Substitutions in a minibinder against the Mini-circle protein

The target was the Mini-circle protein from Actinomycetota.

Target sequence: MAAGTVRGMDGTLERARPADDAPERELLTGMLDHLRGSVVAKVAGLDDEQALRRSVPASALTAAGLVKHLTGVERYWFSIDFAGLPLDPPWGDDAPGAFVPGPEESLASLVAGYEAECARSAEVAAGAALDDRARADDCAFTLRYALVHLIQETARHCGHLDLLRESIDGQTGE

Starting binder sequence: MKEKMTKEEFIEELKKIRKSYKKNLGRALNFLRFAIKSGDPWLLDDADWNLEQVEESNERDTKRAVEEYEERQ

Backbone model:
């Protein structure tokens, strides 16, 4: 198991941060793992009504929708583009599907899917060097860049989840 | 010292960067179109951020490819 990525005793992602002086790979993968665990923690304890609630005026974003979106971002960057795997994207060209759960998607199923996708991403990253280029012939990024981008995007959406969660039940993010 | 990079190798790198840009720009513009139709300011902000990342990545990757080619002459 990579540094900074530890499943807890119940199989969930850990929120441990990497050491401040960790080598580059450990720092990048550990920070992303920390943020992945934060996504799961920030929706923990919500029921499906709360997770689907549009709790911020003027926005259609929901906690469940953000989990769905981040699952697709993980698959696009690591499995599809970096590893070149012939997988179907979770929403294809359907931009609303990137943020709106389908009728059979519960928060529990979305979280399980996110955790499974993060595990696949971690396997992809473990099998490559930071300077390895994406295998898809229409991509030019390296594994290092994919990790940095996912850190940025996951952290951005963790901020959204904090605001949504506070609007739902008053819990502040950490 | 790194080996000399051929002109053909440089051109192929630029073609790969161009393909990546076209794909990512298409995805970003589809999302922007959706965000505009929604009127959701959070989606509009996210679409703008995504588009900015696509443009910055293309510029950065192109500059890096040119610099590497020049260094390996």
């Amino acid at each position: 198991m990579a540094a900074g990525t530890v499943r807890g005793m119940d199989g969930t992602l850990e929120r441990a941060r990497p050491a401040d002086d960790a080598p580059e790979r450990e720092l990048l993968t550990g920070m992303l793992d920390h943020l992945r665990g934060s996504v799961v923690a920030k929706v923990a304890g919500l029921d499906d009504e709360q997770a689907l609630r549009r709790s911020v005026p003027a926005s259609a974003l929901t906690a469940a929708g953000l989990v769905k979106h981040l699952t697709g971002v993980e698959r696009y960057w690591f499995s599809i583009d970096f590893a070149g795997l012939p997988l179907d994207p979770p929403w294809g060209d359907d931009a609303p599907g990137a943020f709106v759960p389908g009728p059979e998607e519960s928060l529990a199923s979305l979280v399980a899917g996110y955790e499974a996708e993060c595990a696949r991403s971690a396997e992809v990253a473990a099998g490559a060097a930071l300077d390895d280029r994406a295998r898809a012939d229409d991509c030019a990024f390296t594994l290092r860049y994919a990790l940095v981008h996912l850190i940025q995007e996951t952290a951005r959406h963790c901020g959204h989840l904090d605001l949504l969660r506070e609007s739902i039940d008053g819990q502040t993010g950490e | 010292m790194k080996e000399k990079m051929t002109k053909e190798e440089f051109i192929e790198e630029l073609k790969k960067i161009r393909k990546s840009y076209k794909k990512n720009l298409g995805r970003a513009l589809n999302f922007l179109r959706f965000a505009i139709k929604s009127g959701d300011p959070w989606l509009l902000d996210d679409a703008d951020w995504n588009l900015e990342q696509v443009e910055e990545s293309n510029e950065r990757d192109t500059k890096r490819a040119v610099e590497e080619y020049e260094e390996r002459q």

All structures and binding changes here came from a model's predictions of the interface, and none was measured.

1. With tyrosine in place of Asp45, in the binder's second helix, the predicted interaction with the target suffered. The aspartate had formed a salt bridge with target Arg156, and the variant could not be placed reliably. Losing that charge pair was the likely cost, and Asp45 stayed.

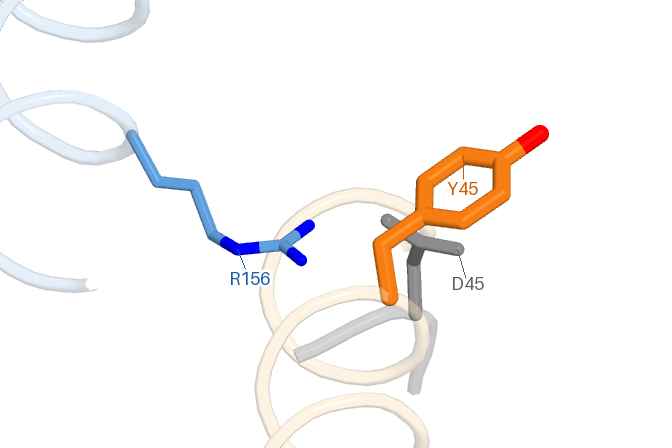
Tyrosine in place of Asp45 beside target Arg156, with the old side chain gray, the new one orange and the target blue. In every panel, a dashed line is a polar contact in that particular model; the text follows the consensus of the predictions, so the two can differ.

2. Tyrosine in place of Asp46, the next binder residue, seemed to help predicted binding. It gave up a salt bridge to target Arg156, but hydrogen-bonded to target His69 and Glu153 and packed against both, as well as Phe99 and His157. A ring tipped with a hydroxyl apparently suited this partly aromatic, partly polar site. Tyr46 was carried forward.

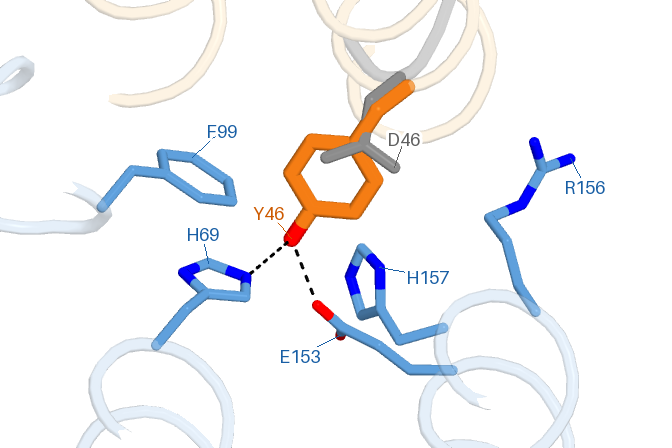
Tyrosine in place of Asp46, with target His69, Phe99, Glu153, Arg156 and His157.

3. For arginine in place of Trp49, in the second helix, the call was that predicted binding fell sharply. The tryptophan had lain against target His149, Gln152, Glu153 and Arg156, whereas the variant had no dependable pose. Arginine probably sacrificed broad packing while bringing positive charge near target Arg156. Trp49 stayed.

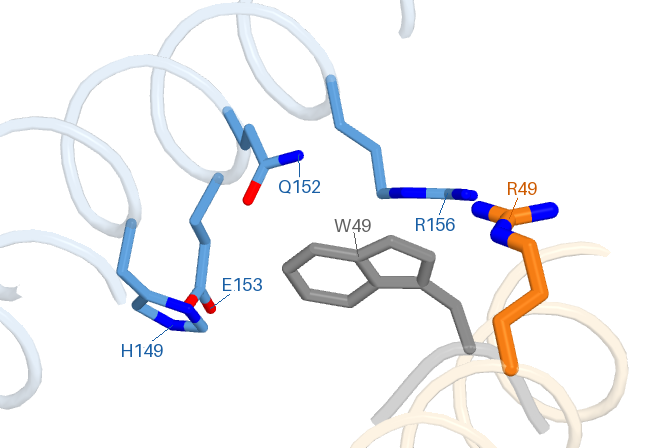
Arginine in place of Trp49, laid onto the earlier pose, with target His149, Gln152, Glu153 and Arg156.

4. In silico, histidine in place of Ser20, in the first helix, lowered the expected affinity. Serine had rested against target Cys139. Histidine kept that contact, reached target Ala140 and Phe141, and made a backbone hydrogen bond with Asp138. The added contacts did not explain the decline, and Ser20 remained.

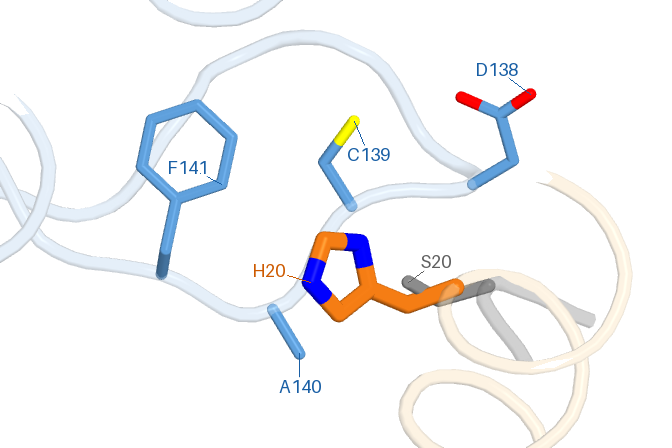
Histidine in place of Ser20, with target Asp138, Cys139, Ala140 and Phe141.

5. Phenylalanine in place of Lys19 and valine in place of Ser20, put into the first helix of the best design so far, shifted predicted binding very unfavorably. No convincing complex emerged. Losing the lysine's salt bridge to target Asp137 may have mattered, as may a branched side chain beside target Cys139. Neither was kept.

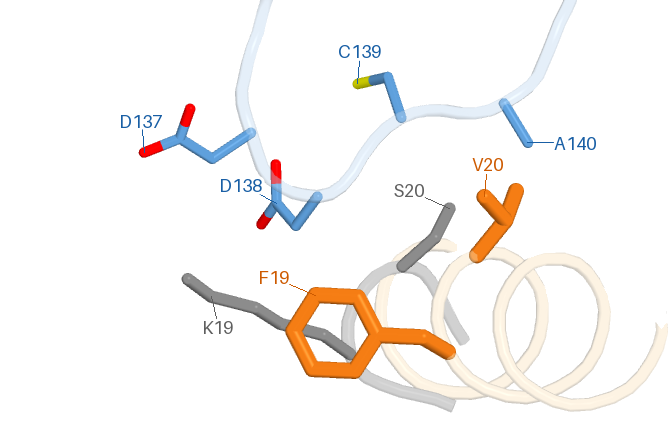
Phenylalanine in place of Lys19 and valine in place of Ser20, with target Asp137 through Ala140.

6. With leucine in place of both Asp40 and Trp42, the modelled interaction suffered badly. Asp40, in the binder's loop, had hydrogen-bonded to target Ser59 and the Ala60 backbone. Trp42, in the second helix, had covered target Val56, Ser59, Leu61, His160, Leu163 and Leu164. Leucine offers neither those hydrogen bonds nor that breadth. The variant lacked a reliable pose and was dropped.

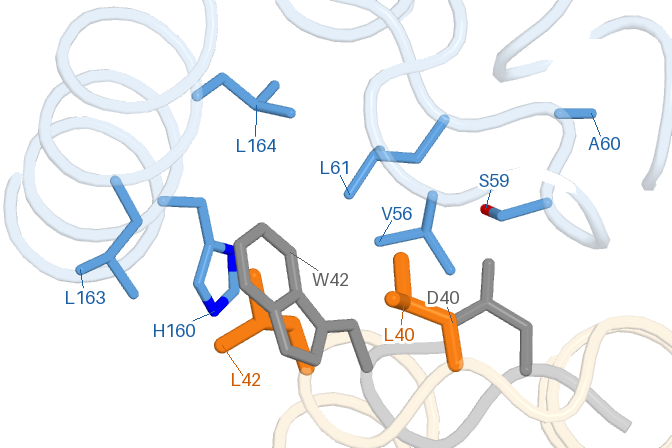
Leucine in place of both Asp40 and Trp42, with target Ser59, Ala60, Leu61 and His160.

7. Serine in place of Asp40, on its own, seemed to hurt predicted binding greatly. The binder's placement became uncertain, suggesting that a small hydroxyl could not stand in for the carboxylate at target Ser59 and Ala60. Asp40 was retained.

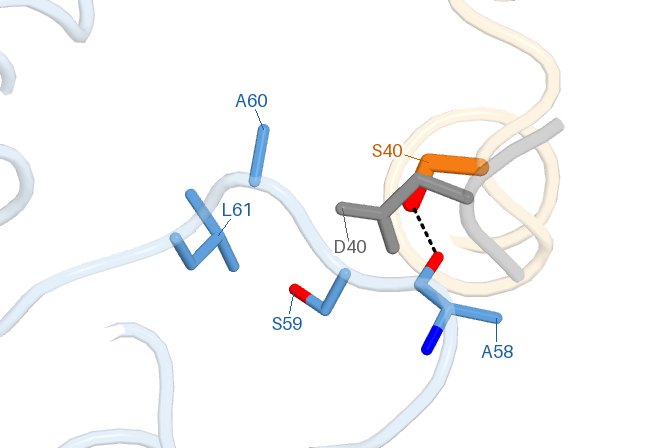
Serine in place of Asp40, with target Ala58 through Leu61.

8. For glutamine in place of Asn24 and tyrosine in place of Phe34, both in the first helix, the call was a large rise in predicted binding. Asn24 had only grazed target Tyr76, and glutamine made no lasting contact. Tyrosine lay against target Ala95 and Pro96, as phenylalanine had. Elsewhere, binder Lys16 and Ser20 gained packing against target Ala140, and Ser20 hydrogen-bonded to its backbone. Contacts at the substituted positions did not explain the gain, and both substitutions were carried forward.

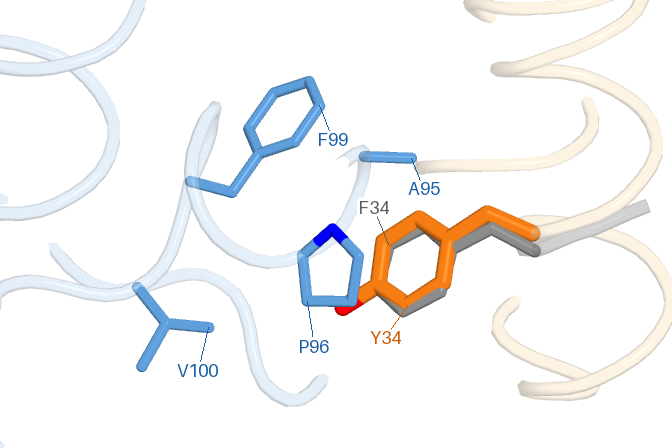
Tyrosine in place of Phe34, with target Ala95, Pro96, Phe99 and Val100.

9. In silico, methionine in place of Arg27 and threonine in place of Asp40 lowered the expected affinity steeply. Arg27, in the first helix, had leaned on target Tyr76 and paired with Asp81. Methionine removed that charge, though losing the loop's aspartate might have been enough by itself. The variant had no trustworthy pose and was set aside.

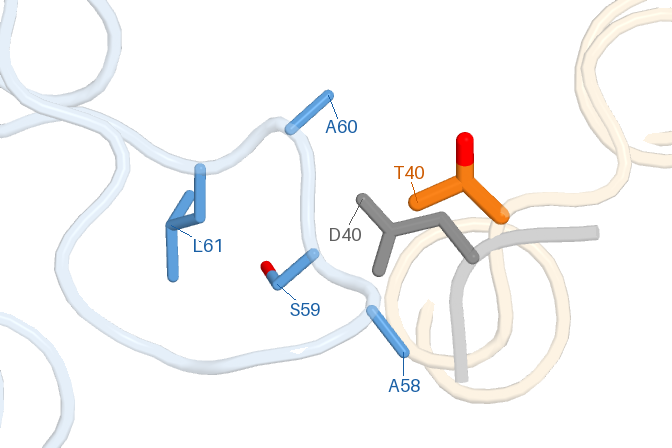
Threonine in place of Asp40, with target Ala58 through Leu61.

10. Arginine in place of Lys16, in the first helix of the best design so far, left predicted binding about where it was. Arginine added hydrogen bonds to the target backbone at Ala134 and Cys139, but no longer packed against Ala140 and, like lysine, sat near the positive target Arg133. Gains and losses may have cancelled, and Lys16 stayed.

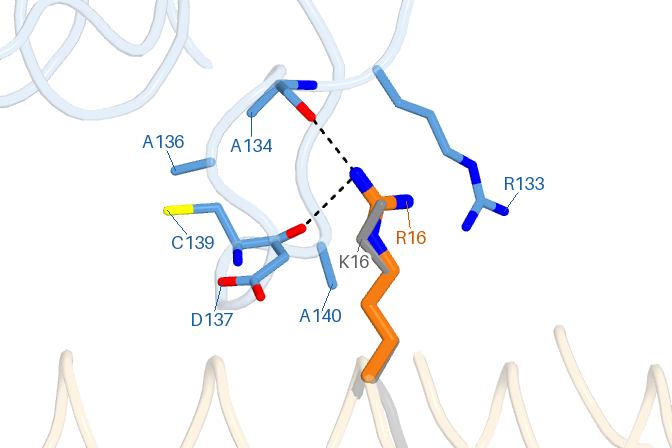
Arginine in place of Lys16, with target Arg133, Ala134, Cys139 and Ala140.

11. With isoleucine in place of Pro41 and lysine in place of Tyr46, the computed interaction suffered heavily. The proline, at the start of the second helix, had touched target Ala58, while the tyrosine had supplied ring packing that lysine was unlikely to match. Either loss could have left the pose unresolved, and neither substitution was kept.

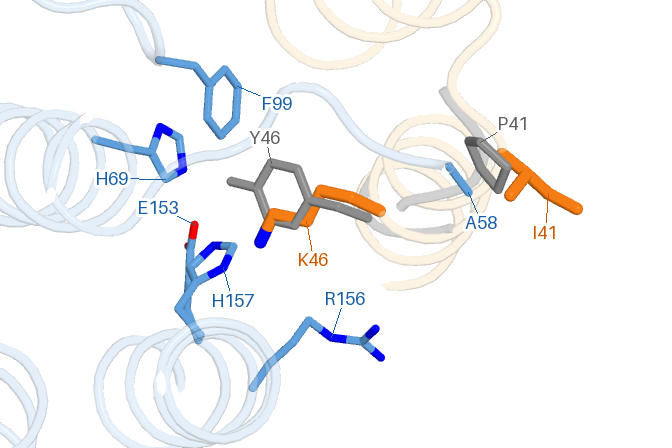
Isoleucine in place of Pro41 and lysine in place of Tyr46, laid onto the earlier pose, with target Ala58, His69 and Glu153.

12. Glutamate in place of Asn30 and leucine in place of Tyr46 seemed to hurt predicted binding severely. Asn30, in the first helix, had brushed the target loop from Gly92 to Ala95, whose Asp93 and Asp94 might repel glutamate. Leucine also lacked tyrosine's hydrogen-bonding hydroxyl. The variant found no clear placement and was discarded.

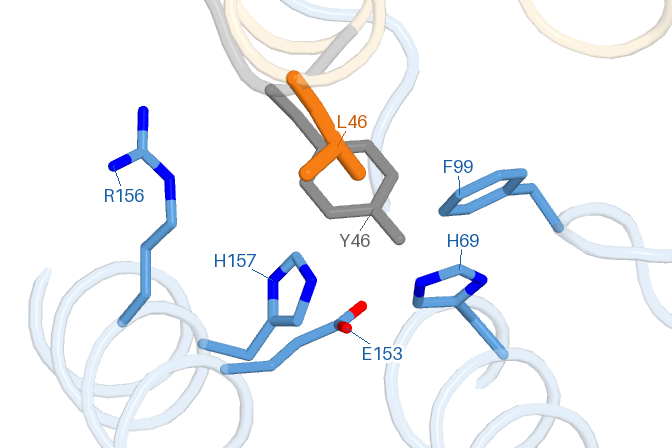
Leucine in place of Tyr46, with target His69, Phe99, Glu153 and His157.

13. For leucine in place of Trp42 and aspartate in place of Tyr46, the call was that predicted binding dropped steeply. Leucine reached only target Ser59 and Leu61. Aspartate regained its salt bridge with target Arg156 but sat near the like-charged Glu153, and binder Phe31 lost its packing against target His69, Trp91 and Ala95. Thinner packing and repulsion plausibly both contributed, and the pair was dropped.

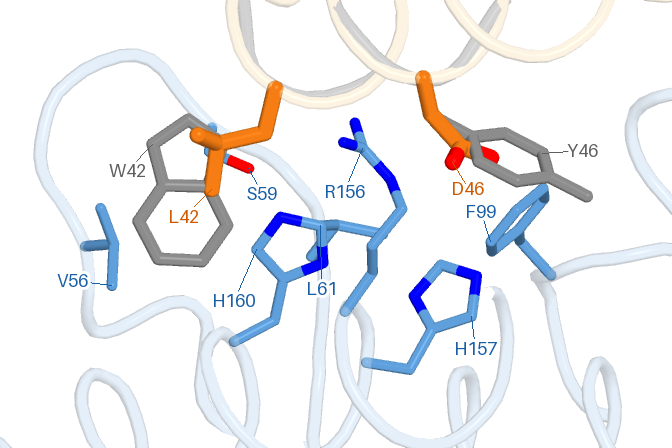
Leucine in place of Trp42 and aspartate in place of Tyr46, with target Ser59, Leu61 and Arg156.

14. In silico, phenylalanine in place of Trp42 with aspartate in place of Tyr46 greatly lowered the expected affinity. Phenylalanine preserved much of the packing but missed target Ser59 and Leu164. Aspartate again paired with target Arg156 close to Glu153, so the smaller ring could not be judged separately. Neither was kept.

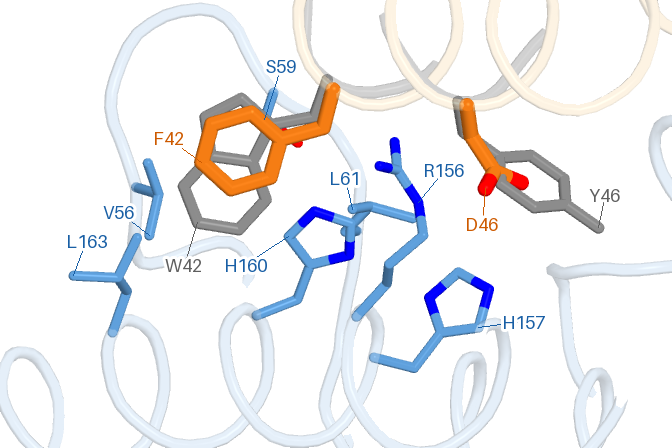
Phenylalanine in place of Trp42 and aspartate in place of Tyr46, with target Val56, Leu61, Arg156 and His160.

15. Asparagine in place of both Asp40 and Asp45, put into the best design so far, shifted predicted binding strongly for the worse. Asparagine is about aspartate's size but neutral, so the lack of a reliable pose suggested that charge mattered at target Ser59 and Ala60, at Arg156, or at both sites. The aspartates stayed.

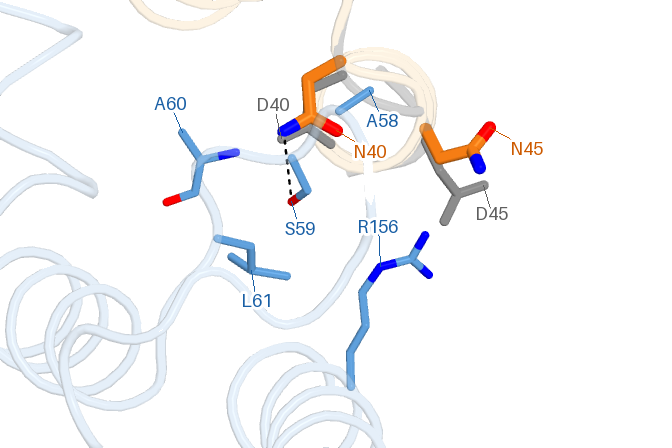
Asparagine in place of both Asp40 and Asp45, with target Ser59, Ala60 and Arg156.

16. With valine in place of Ile17 and glutamate in place of Leu43, the predicted interaction suffered greatly. Ile17, in the first helix, had scarcely reached target Ala140, whereas Leu43, in the second, had nestled against target Leu61 and Phe99. A charge on that nonpolar patch was the likelier reason no dependable complex emerged. Both were discarded.

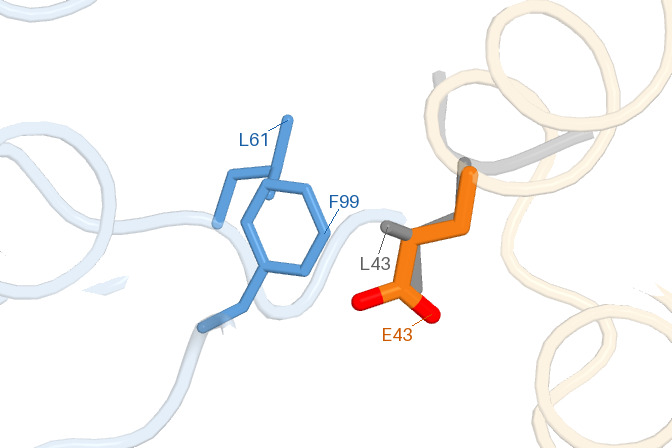
Glutamate in place of Leu43, with target Leu61 and Phe99.

17. Arginine in place of Lys19 and lysine in place of Asn50 seemed to help predicted binding. Arginine kept the salt bridge to target Asp137 and the packing against Asp138, adding a hydrogen bond to the Asp137 backbone. In the second helix, where Asn50 had lacked a steady partner, lysine paired with target Glu153. Binder Gln53 gained a hydrogen bond to target Gln152, while binder Lys16 lost contact with target Ala140. Either substitution could have been responsible, and both were carried forward.

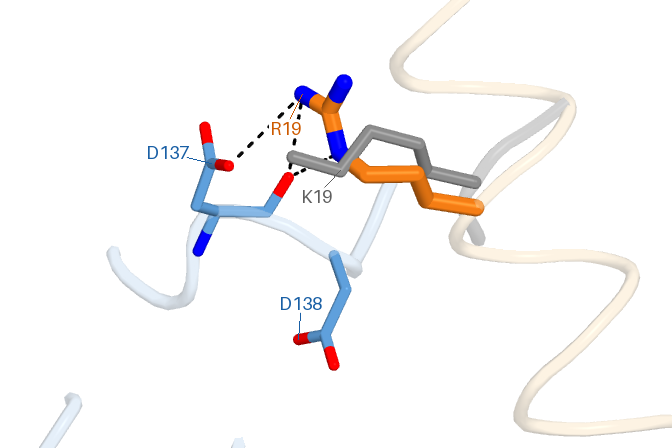
Arginine in place of Lys19, with target Asp137 and Asp138.

18. For phenylalanine in place of Trp42 and lysine in place of Tyr46, the call was a large fall in predicted binding. The binder could not be positioned with confidence, probably because one ring had shrunk beside target Leu61 and another had vanished beside His69. Neither was kept.

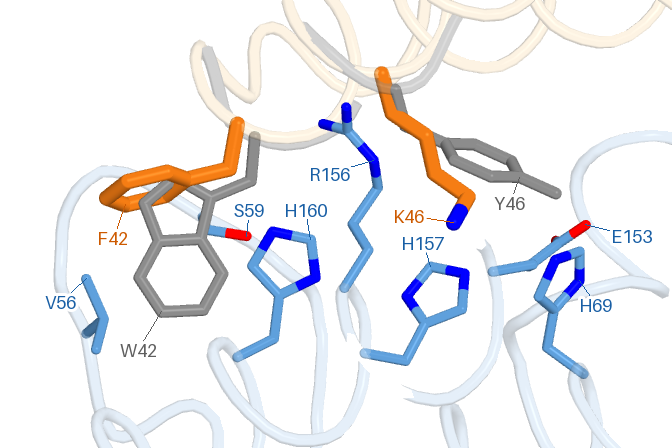
Phenylalanine in place of Trp42 and lysine in place of Tyr46, laid onto the earlier pose, with target Val56, His69, Glu153 and His160.

The best design overall was variant 17, carrying Arg19, Gln24, Tyr34, Tyr46 and Lys50. Its interface was modelled with confidence, and its predicted binding was far better than that of the starting design.

Final binder sequence: MKEKMTKEEFIEELKKIRRSYKKQLGRALNFLRYAIKSGDPWLLDYADWKLEQVEESNERDTKRAVEEYEERQ

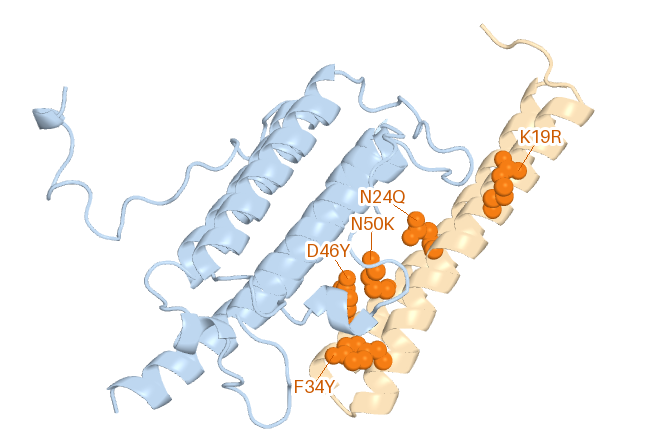
The final complex, with the target pale blue, the binder pale orange and the side chains that differ from the start as orange spheres.

The predictions favored a binder with an aromatic and nonpolar core on its second helix: Trp42 and Leu43 around target Leu61, Tyr46 against target His69, Phe99 and Glu153, and Trp49 along the target helix from His149 to Arg156. Around that core they favored aspartate at binder position 40, for target Ser59 and Ala60, and at position 45, for target Arg156. Single substitutions supported the choices at positions 40, 45, 46 and 49, and serine over histidine at 20.

The favored design also met the target's acidic residues with positive side chains: binder Arg19 at target Asp137, binder Lys23 and Arg27 at target Asp81, and binder Lys50 at target Glu153. None of these was tested alone, nor were Trp42, Leu43 or the strongly favored pair of Gln24 and Tyr34. The predictions argued against shrinking the core's rings, putting charge into its packed positions, or neutralizing binder Asp40 or Asp45, and extra contacts alone did not ensure a predicted gain.